Biochemist: A tryptophan, flanked by an isoleucine and a valine, stands out on our target, a DUF4286 family protein from Lacihabitans. The binder is a nanobody, and numbering runs sequentially along each chain.

Target sequence: MLLENITFSVSKSNSAAFEAWIKGEIEDIRIWVEDIHSYKLLTEIDPESSNYSIQFTFSTKEQFDVFKQLHFDVLLSKAQNKFLGEILHFNTLLQKF

Starting nanobody: QVQLQESGGGLVQAGDSLRLSCAASGRNLSLDIMGWFRQAPGKEREFVAASQRTETYADSVKGRFTISRNNAKNTVYLQMNSLKPEDTAVYYCVAVIPGRRYGLLRGGLTIYWGQGTQVTVSS

The two are predicted to dock like this:
Amino acid sequence: MLLENITFSVSKSNSAAFEAWIKGEIEDIRIWVEDIHSYKLLTEIDPESSNYSIQFTFSTKEQFDVFKQLHFDVLLSKAQNKFLGEILHFNTLLQKF
Amino acid sequence: QVQLQESGGGLVQAGDSLRLSCAASGRNLSLDIMGWFRQAPGKEREFVAASQRTETYADSVKGRFTISRNNAKNTVYLQMNSLKPEDTAVYYCVAVIPGRRYGLLRGGLTIYWGQGTQVTVSS
Repeated sequence: MLLENITFSVSKSNSAAFEAWIKGEIEDIRIWVEDIHSYKLLTEIDPESSNYSIQFTFSTKEQFDVFKQLHFDVLLSKAQNKFLGEILHFNTLLQKF
Repeated sequence: QVQLQESGGGLVQAGDSLRLSCAASGRNLSLDIMGWFRQAPGKEREFVAASQRTETYADSVKGRFTISRNNAKNTVYLQMNSLKPEDTAVYYCVAVIPGRRYGLLRGGLTIYWGQGTQVTVSS
């Protein structure tokens, strides 16, 4: 089982807009993934930002690779456009052991 | 169970247009994702365009390529305008079908690839 974690970092002024937006995007994606979970980080990394963890699970590497091209890259591009580049992300692909 | 047949590739000159077609059989794909990936020699397969509820494109082809669909024919098309030498690749049709939620199964996805059609753009 594979898990893709995307950490988004947005300015605190954009937090409410990001939460509303990502909820809608996740619902469009939900039928394509085994499971999806979203979290707000309680650990403060930077006082001027809010951080979010969005986690997607897959059965195979091929499923992840195709999903990345069809949904993740699009999602990340939409985020950059909607927040005018005032959003950062970091992706971590994990394998269950 | 799903088969995808590409057509329309060929050799063209820079600035030319070309239209690819992909006919699907074995399943009505009107509610599924259909799209195109491409692979140049020595490179990884990369996303080009996809159609479901909306159309999405790779940045490198935006404004030049248009994906469209005829659901009655179970066929997806890629109109490629203003072709460049860097568009040279094997173009693969893809169908991406969500895991069934009817009955007992949860999400996930099944992926079908076509055999590929060569597009070569000379300068």

Structural biologist: That is the target's Trp32. Every structure and effect we discuss is computed, and none comes from a binding measurement.

Biochemist: The first round is G107W, in CDR3. What happens?

Structural biologist: It is predicted to weaken binding. Neither the starting nanobody nor this variant docks convincingly, so there are no reliable contacts to explain why.

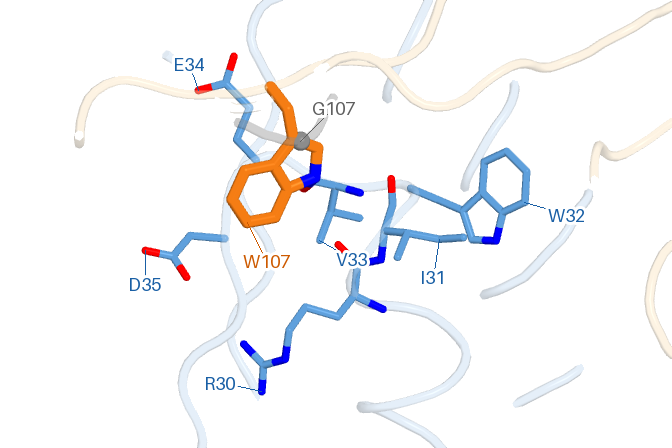
G107W near target Arg30 to Asp35, with the old side chain in gray, the new one in orange and target residues in blue. Each close-up shows one of several predicted models, with close polar atoms joined by dashes; a bond that most other predictions lack is treated as absent in the text.

Biochemist: And I111Y, further along that loop?

Structural biologist: A predicted loss. Trading a branched side chain for a phenolic ring leaves the placement uncertain.

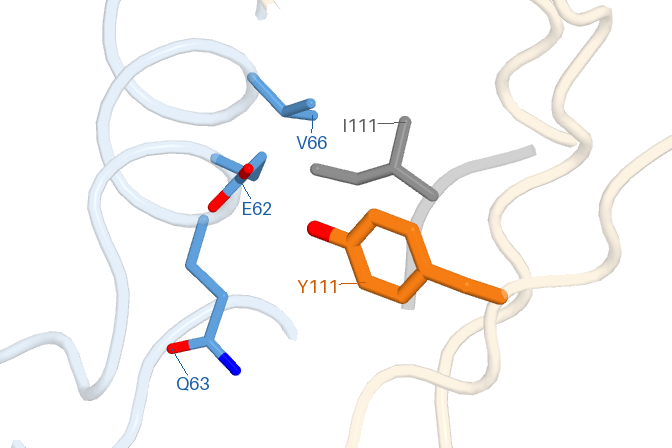
I111Y beside target Glu62, Gln63 and Val66.

Biochemist: What about P98V+L109I, both in CDR3?

Structural biologist: The pair is predicted to diminish binding. Both new residues are branched and hydrophobic, but without a trustworthy pose I cannot assign blame.

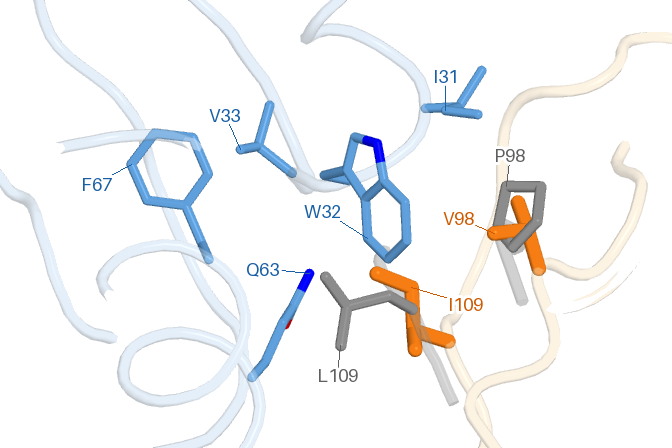
P98V+L109I with target Ile31, Trp32, Gln63 and Phe67.

Biochemist: V96I, at the start of CDR3?

Structural biologist: Predicted binding stays about level. The side chain grows by one carbon, and the docking remains unresolved.

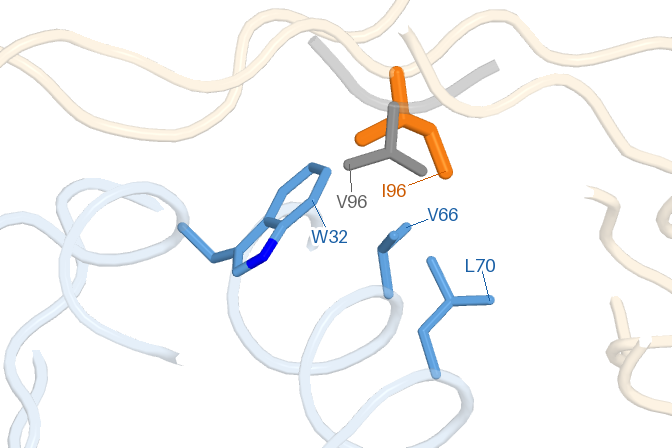
V96I near target Trp32, Val66 and Leu70.

Biochemist: How does G99W+L109W fare?

Structural biologist: It gives a predicted loss. These bulky rings in CDR3 bring no dependable pose, so the starting sequence remains the current lead.

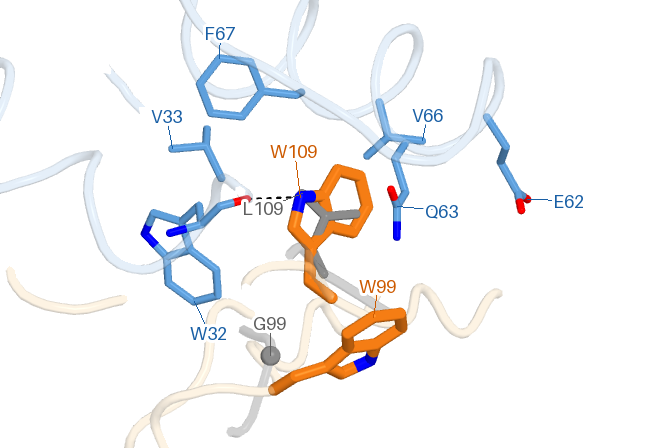
G99W+L109W with target Trp32, Val33, Gln63 and Phe67.

Biochemist: Next is Y57A+L109M, in CDR2 and CDR3.

Structural biologist: That is a predicted gain, and it becomes the current lead. A credible pose appears, with binder Met109 nestled against target Trp32, Gln63, Val66 and Phe67, and its backbone hydrogen-bonded to Gln63. A flexible, unbranched side chain plausibly suits this largely hydrophobic patch. Binder Ala57 makes no consistent contact, though removing its tyrosine ring could matter too.

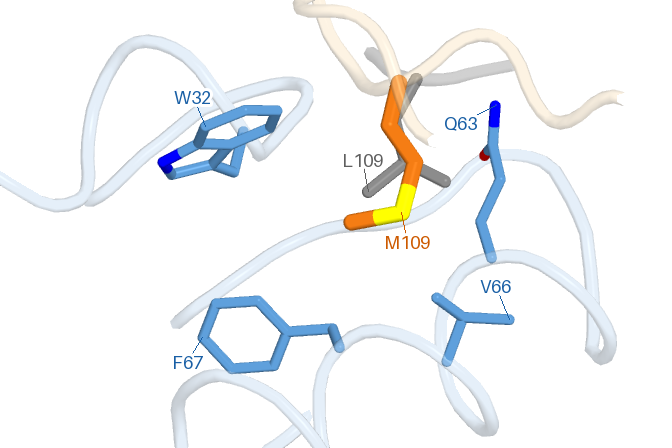
L109M among target Trp32, Gln63, Val66 and Phe67.

Biochemist: On that background, P98I+R100W?

Structural biologist: It is predicted to weaken binding, and the pose becomes unreliable again. Binder Pro98 had rested on target Ile31 and Trp32, while binder Arg100 had no stable partner. I suspect the loss of proline, which restrains the loop's backbone, but the changes come together.

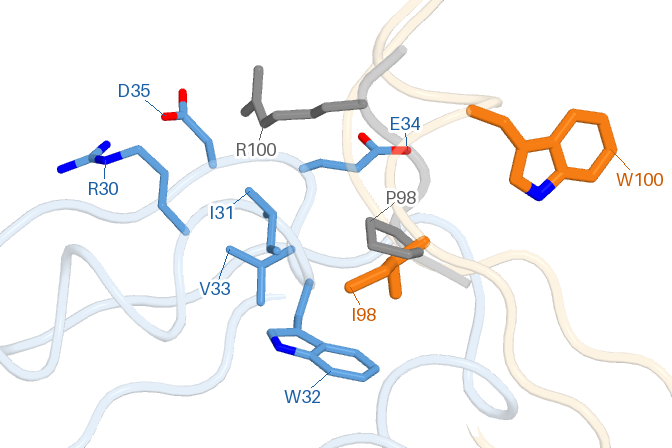
P98I+R100W near target Arg30 to Asp35.

Biochemist: And R100Y alone?

Structural biologist: No real difference is predicted, and it is not kept. Neither arginine nor tyrosine steadily reaches the target from this CDR3 position, which may explain the tolerance.

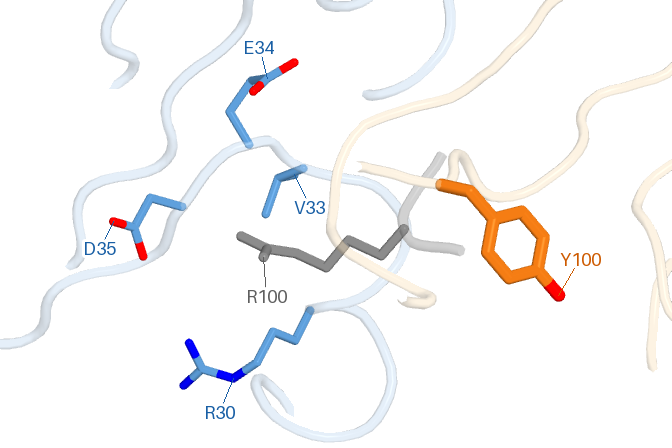
R100Y near target Arg30, Val33, Glu34 and Asp35.

Biochemist: What does G107S+I111F do?

Structural biologist: It is predicted to boost binding, and both changes carry forward. Binder Ser107 only grazes target Val33 and Glu34, as glycine did. Binder Phe111 keeps isoleucine's partners, target Glu62, Gln63 and Val66, but offers that helix a broader face.

The surroundings adjust as well. Binder Phe37 moves from target Gln69 to Glu62 and Asp65, and binder Ile33 reaches target Val66. Binder Phe47 leaves target Leu70, and binder Val96 leaves target Trp32. This round alone cannot divide the credit.

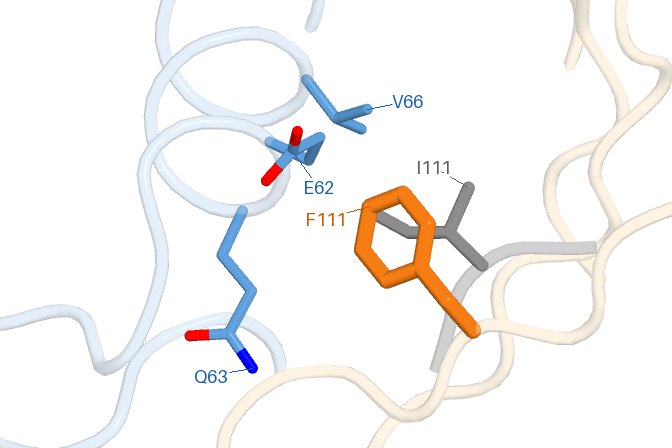
I111F against target Glu62, Gln63 and Val66.

Biochemist: Now S107W?

Structural biologist: Predicted binding is essentially unchanged, so serine stays. The tryptophan lies against target Ile31, binder Gly108 forms a backbone hydrogen bond with that residue, and binder Phe47 meets target Val66. However, binder Arg45 loses a backbone hydrogen bond involving target Lys61. These effects may cancel.

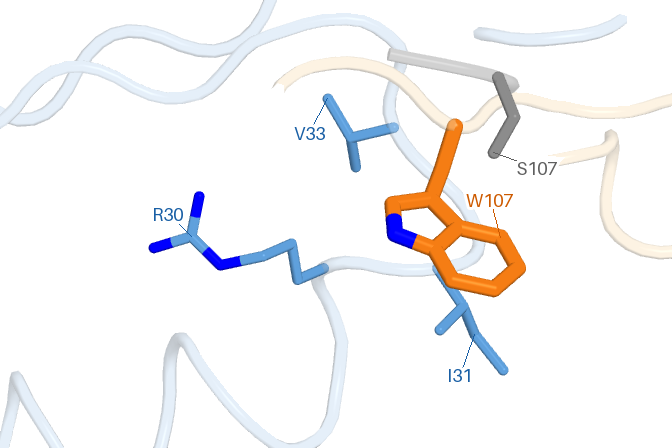
S107W with target Arg30, Ile31 and Val33.

Biochemist: What comes of L105G, also in CDR3?

Structural biologist: A predicted gain, making it the current lead. Neither residue holds a contact with the target, so the interface offers no direct explanation. Glycine might let the loop bend in a way that leucine discourages.

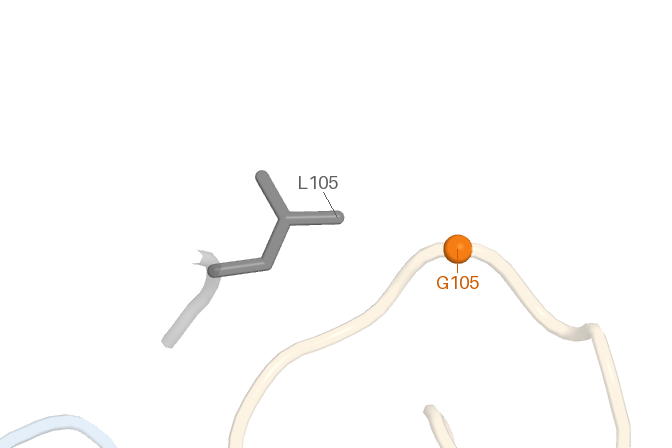
L105G, with the old binder laid onto the new pose and no target residue close enough to draw.

Biochemist: Suppose position 111 reverts, with F111I.

Structural biologist: That is predicted to diminish binding sharply. Isoleucine still touches target Glu62, Gln63 and Val66, but the pose shifts. Binder Phe37 loses target Glu62 and Asp65, and binder Ile33 loses target Val66. Binder Val96 returns to target Trp32 and binder Trp113 hydrogen-bonds to target Glu62, without making up the difference. This isolates Phe111 as important, probably because its ring sets how the nanobody sits on the helix.

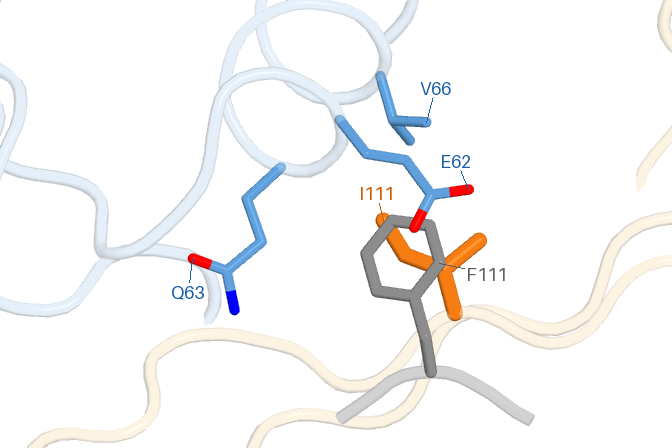
F111I beside target Glu62, Gln63 and Val66.

Biochemist: How about the neighbors, G108L+M109S?

Structural biologist: They bring a large predicted loss. Binder Ser109 touches target Trp32 and hydrogen-bonds to its backbone, but gives up methionine's contacts with target Gln63, Val66 and Phe67. Binder Leu108 leans on target Glu34, where glycine had skimmed Ile31 through Glu34, and binder Val96 meets target Trp32. Serine probably underfills the patch, while leucine may crowd the backbone's approach.

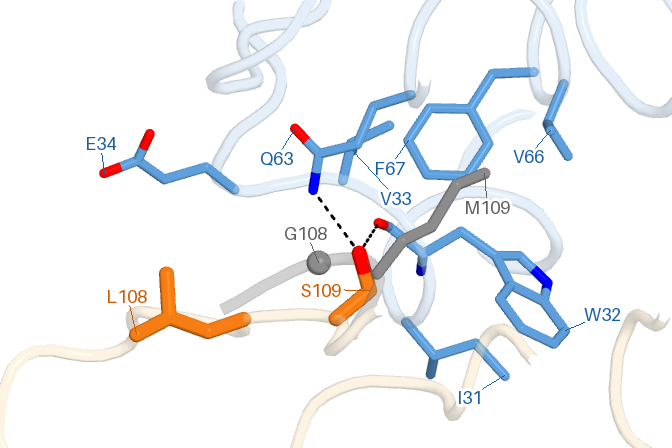
G108L+M109S with target Ile31 to Glu34, Gln63, Val66 and Phe67.

Biochemist: And P98K?

Structural biologist: It is predicted to weaken binding greatly. Lysine keeps proline's partners, target Ile31 and Trp32, so contacts alone don't account for it. It likely loosens the loop and places a charge against nonpolar groups. Lost rigidity would also fit the isoleucine and valine variants, although each carried a second change.

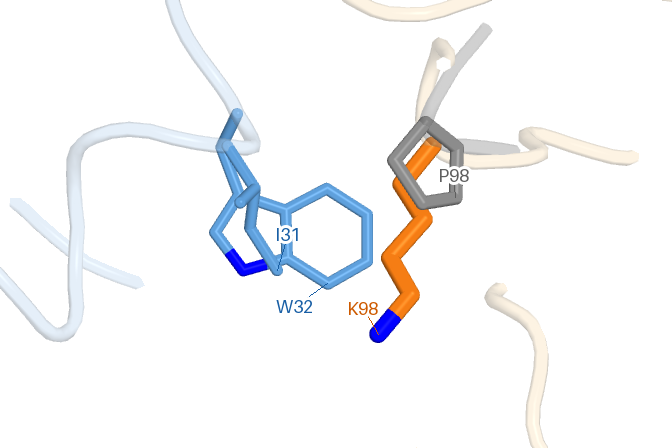
P98K against target Ile31 and Trp32.

Biochemist: What about I33F+A57F, in CDR1 and CDR2?

Structural biologist: The prediction is roughly even, and neither is retained. Binder Phe33 keeps target Val66 and Leu70 but trades Trp32 for Gln69, while binder Phe57 loses alanine's faint touch on Gln69. Binder Asp32, Gln52 and Val96 pick up target Trp32, Leu70 and Val66 respectively, as binder Ala50 and Thr56 lose packing on that Leu70. The added bulk seems merely to redistribute contacts.

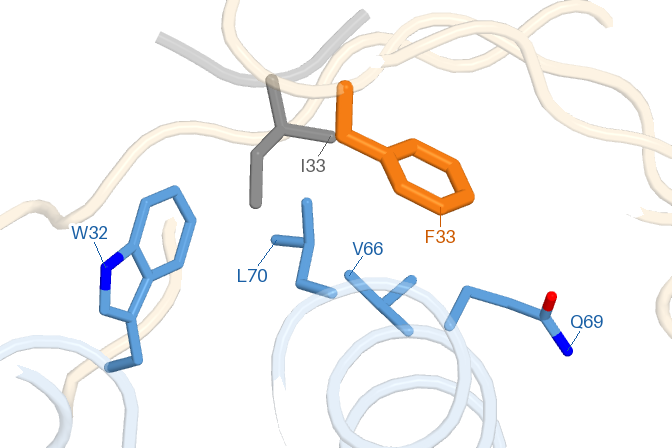
I33F among target Trp32, Val66, Gln69 and Leu70.

Biochemist: S107W comes up again, now with glycine at binder position 105.

Structural biologist: Here it is predicted to strengthen binding, and it joins the current lead. Serine touched target Glu34, whereas tryptophan spans Arg30, Ile31 and Glu34, whose side chains all offer carbon surface to a ring. Binder Gly108 again bonds to the backbone of target Ile31, and binder Arg100 now meets Ile31 too. Only L105G distinguishes this from the earlier attempt, so I infer that glycine helps the loop present the ring.

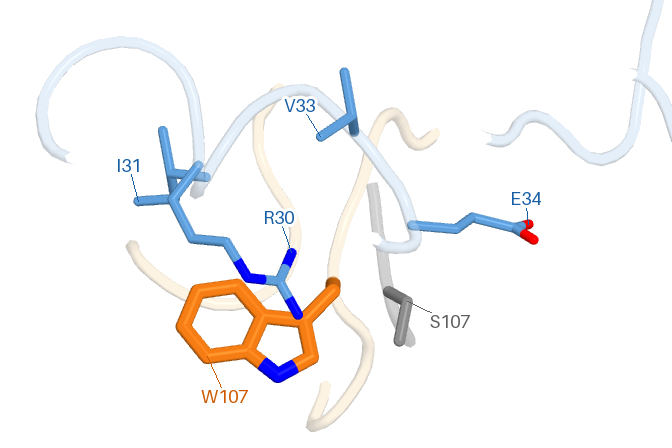
S107W with target Arg30, Ile31, Val33 and Glu34.

Biochemist: Then T56Y+Y102L, in CDR2 and CDR3?

Structural biologist: A predicted gain, and both are kept. Binder Tyr56 gives up threonine's hydrogen bond to target Gln69 but still lies against Gln69 and Leu70. Binder position 102 has no lasting contact before or after. Binder Ile33 loses target Val66, and binder Phe47 loses target Asp65 and Val66. Broader coverage by the tyrosine might compensate, but neither change is isolated.

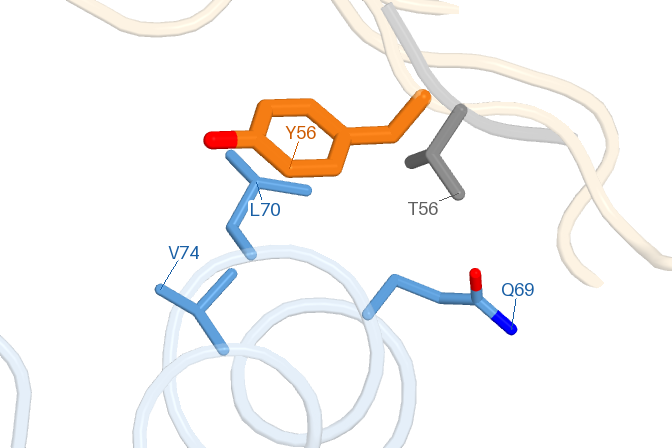
T56Y near target Gln69, Leu70 and Val74.

Biochemist: What happens with Y56L+F111I?

Structural biologist: The predicted loss is large. Binder Leu56 keeps target Leu70 but swaps Gln69 for Val74, and binder Ala50 loses Leu70. Binder Ile111 retains its usual partners, yet binder Phe37 again leaves target Glu62 and Asp65. A new salt bridge from binder Arg106 to target Glu34 is no rescue, nor are the returning contacts of binder Val96 and Trp113. F111I was very costly alone, so leucine's share is unclear.

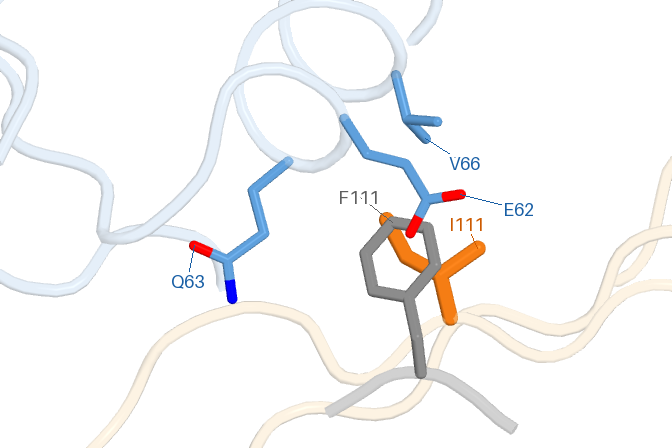
F111I with target Glu62, Gln63 and Val66.

Biochemist: And I33Q+A50D, in CDR1 and CDR2?

Structural biologist: It is predicted to diminish binding severely, and no reliable pose survives. Binder Ile33 had contacted target Trp32 and Leu70, and binder Ala50 also touched Leu70. An amide and a carboxylate would probably be costly to strip of water against that greasy surface, though either could be responsible.

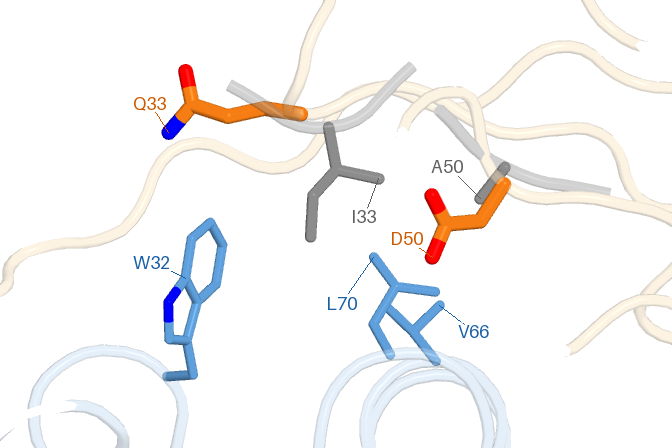
I33Q+A50D laid onto the earlier design's pose, near target Trp32, Val66 and Leu70.

Biochemist: Which design is best overall?

Structural biologist: The one carrying T56Y+Y57A+Y102L+L105G+G107W+L109M+I111F. It has a confidently modelled interface and a large predicted gain over the start.

Final nanobody: QVQLQESGGGLVQAGDSLRLSCAASGRNLSLDIMGWFRQAPGKEREFVAASQRTEYAADSVKGRFTISRNNAKNTVYLQMNSLKPEDTAVYYCVAVIPGRRLGLGRWGMTFYWGQGTQVTVSS

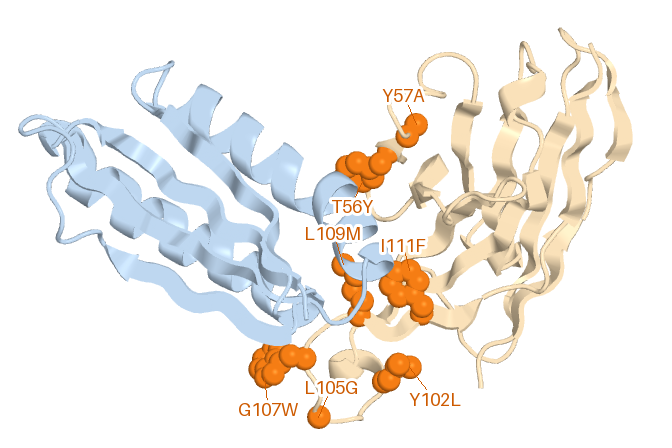
The final complex, with the target in pale blue, the binder in pale orange and side chains that differ from the start as orange spheres.

Biochemist: So what does this target want from a binder?

Structural biologist: The predictions favor nonpolar coverage of target Trp32 and the helix from Glu62 to Leu70, led by CDR3. Binder Met109 supplies a long, flexible side chain between target Trp32, Val66 and Phe67. Phe111 lays a ring on the helix, and rigid Pro98 covers target Ile31 and Trp32. Trp107 spreads over target Arg30, Ile31 and Glu34, helping only once binder position 105 is glycine. Beside it, binder Gly108 hydrogen-bonds backbone to backbone with target Ile31 and Val33.

Around that core, binder Ile33, Ala50 and Tyr56 cover target Leu70, and binder Gln52 touches target Trp32. The framework takes part too: binder Phe37, Phe47 and Trp113 rest on the helix, and binder Arg45 forms a salt bridge with target Glu62.

The predictions argue against replacing the binder's Pro98, shrinking Phe111 to isoleucine, pairing a bulky 108 with a small polar 109, or making 33 and 50 polar together. They favor judging each large ring in the context of its loop, since the same tryptophan can be neutral in one design and helpful in another.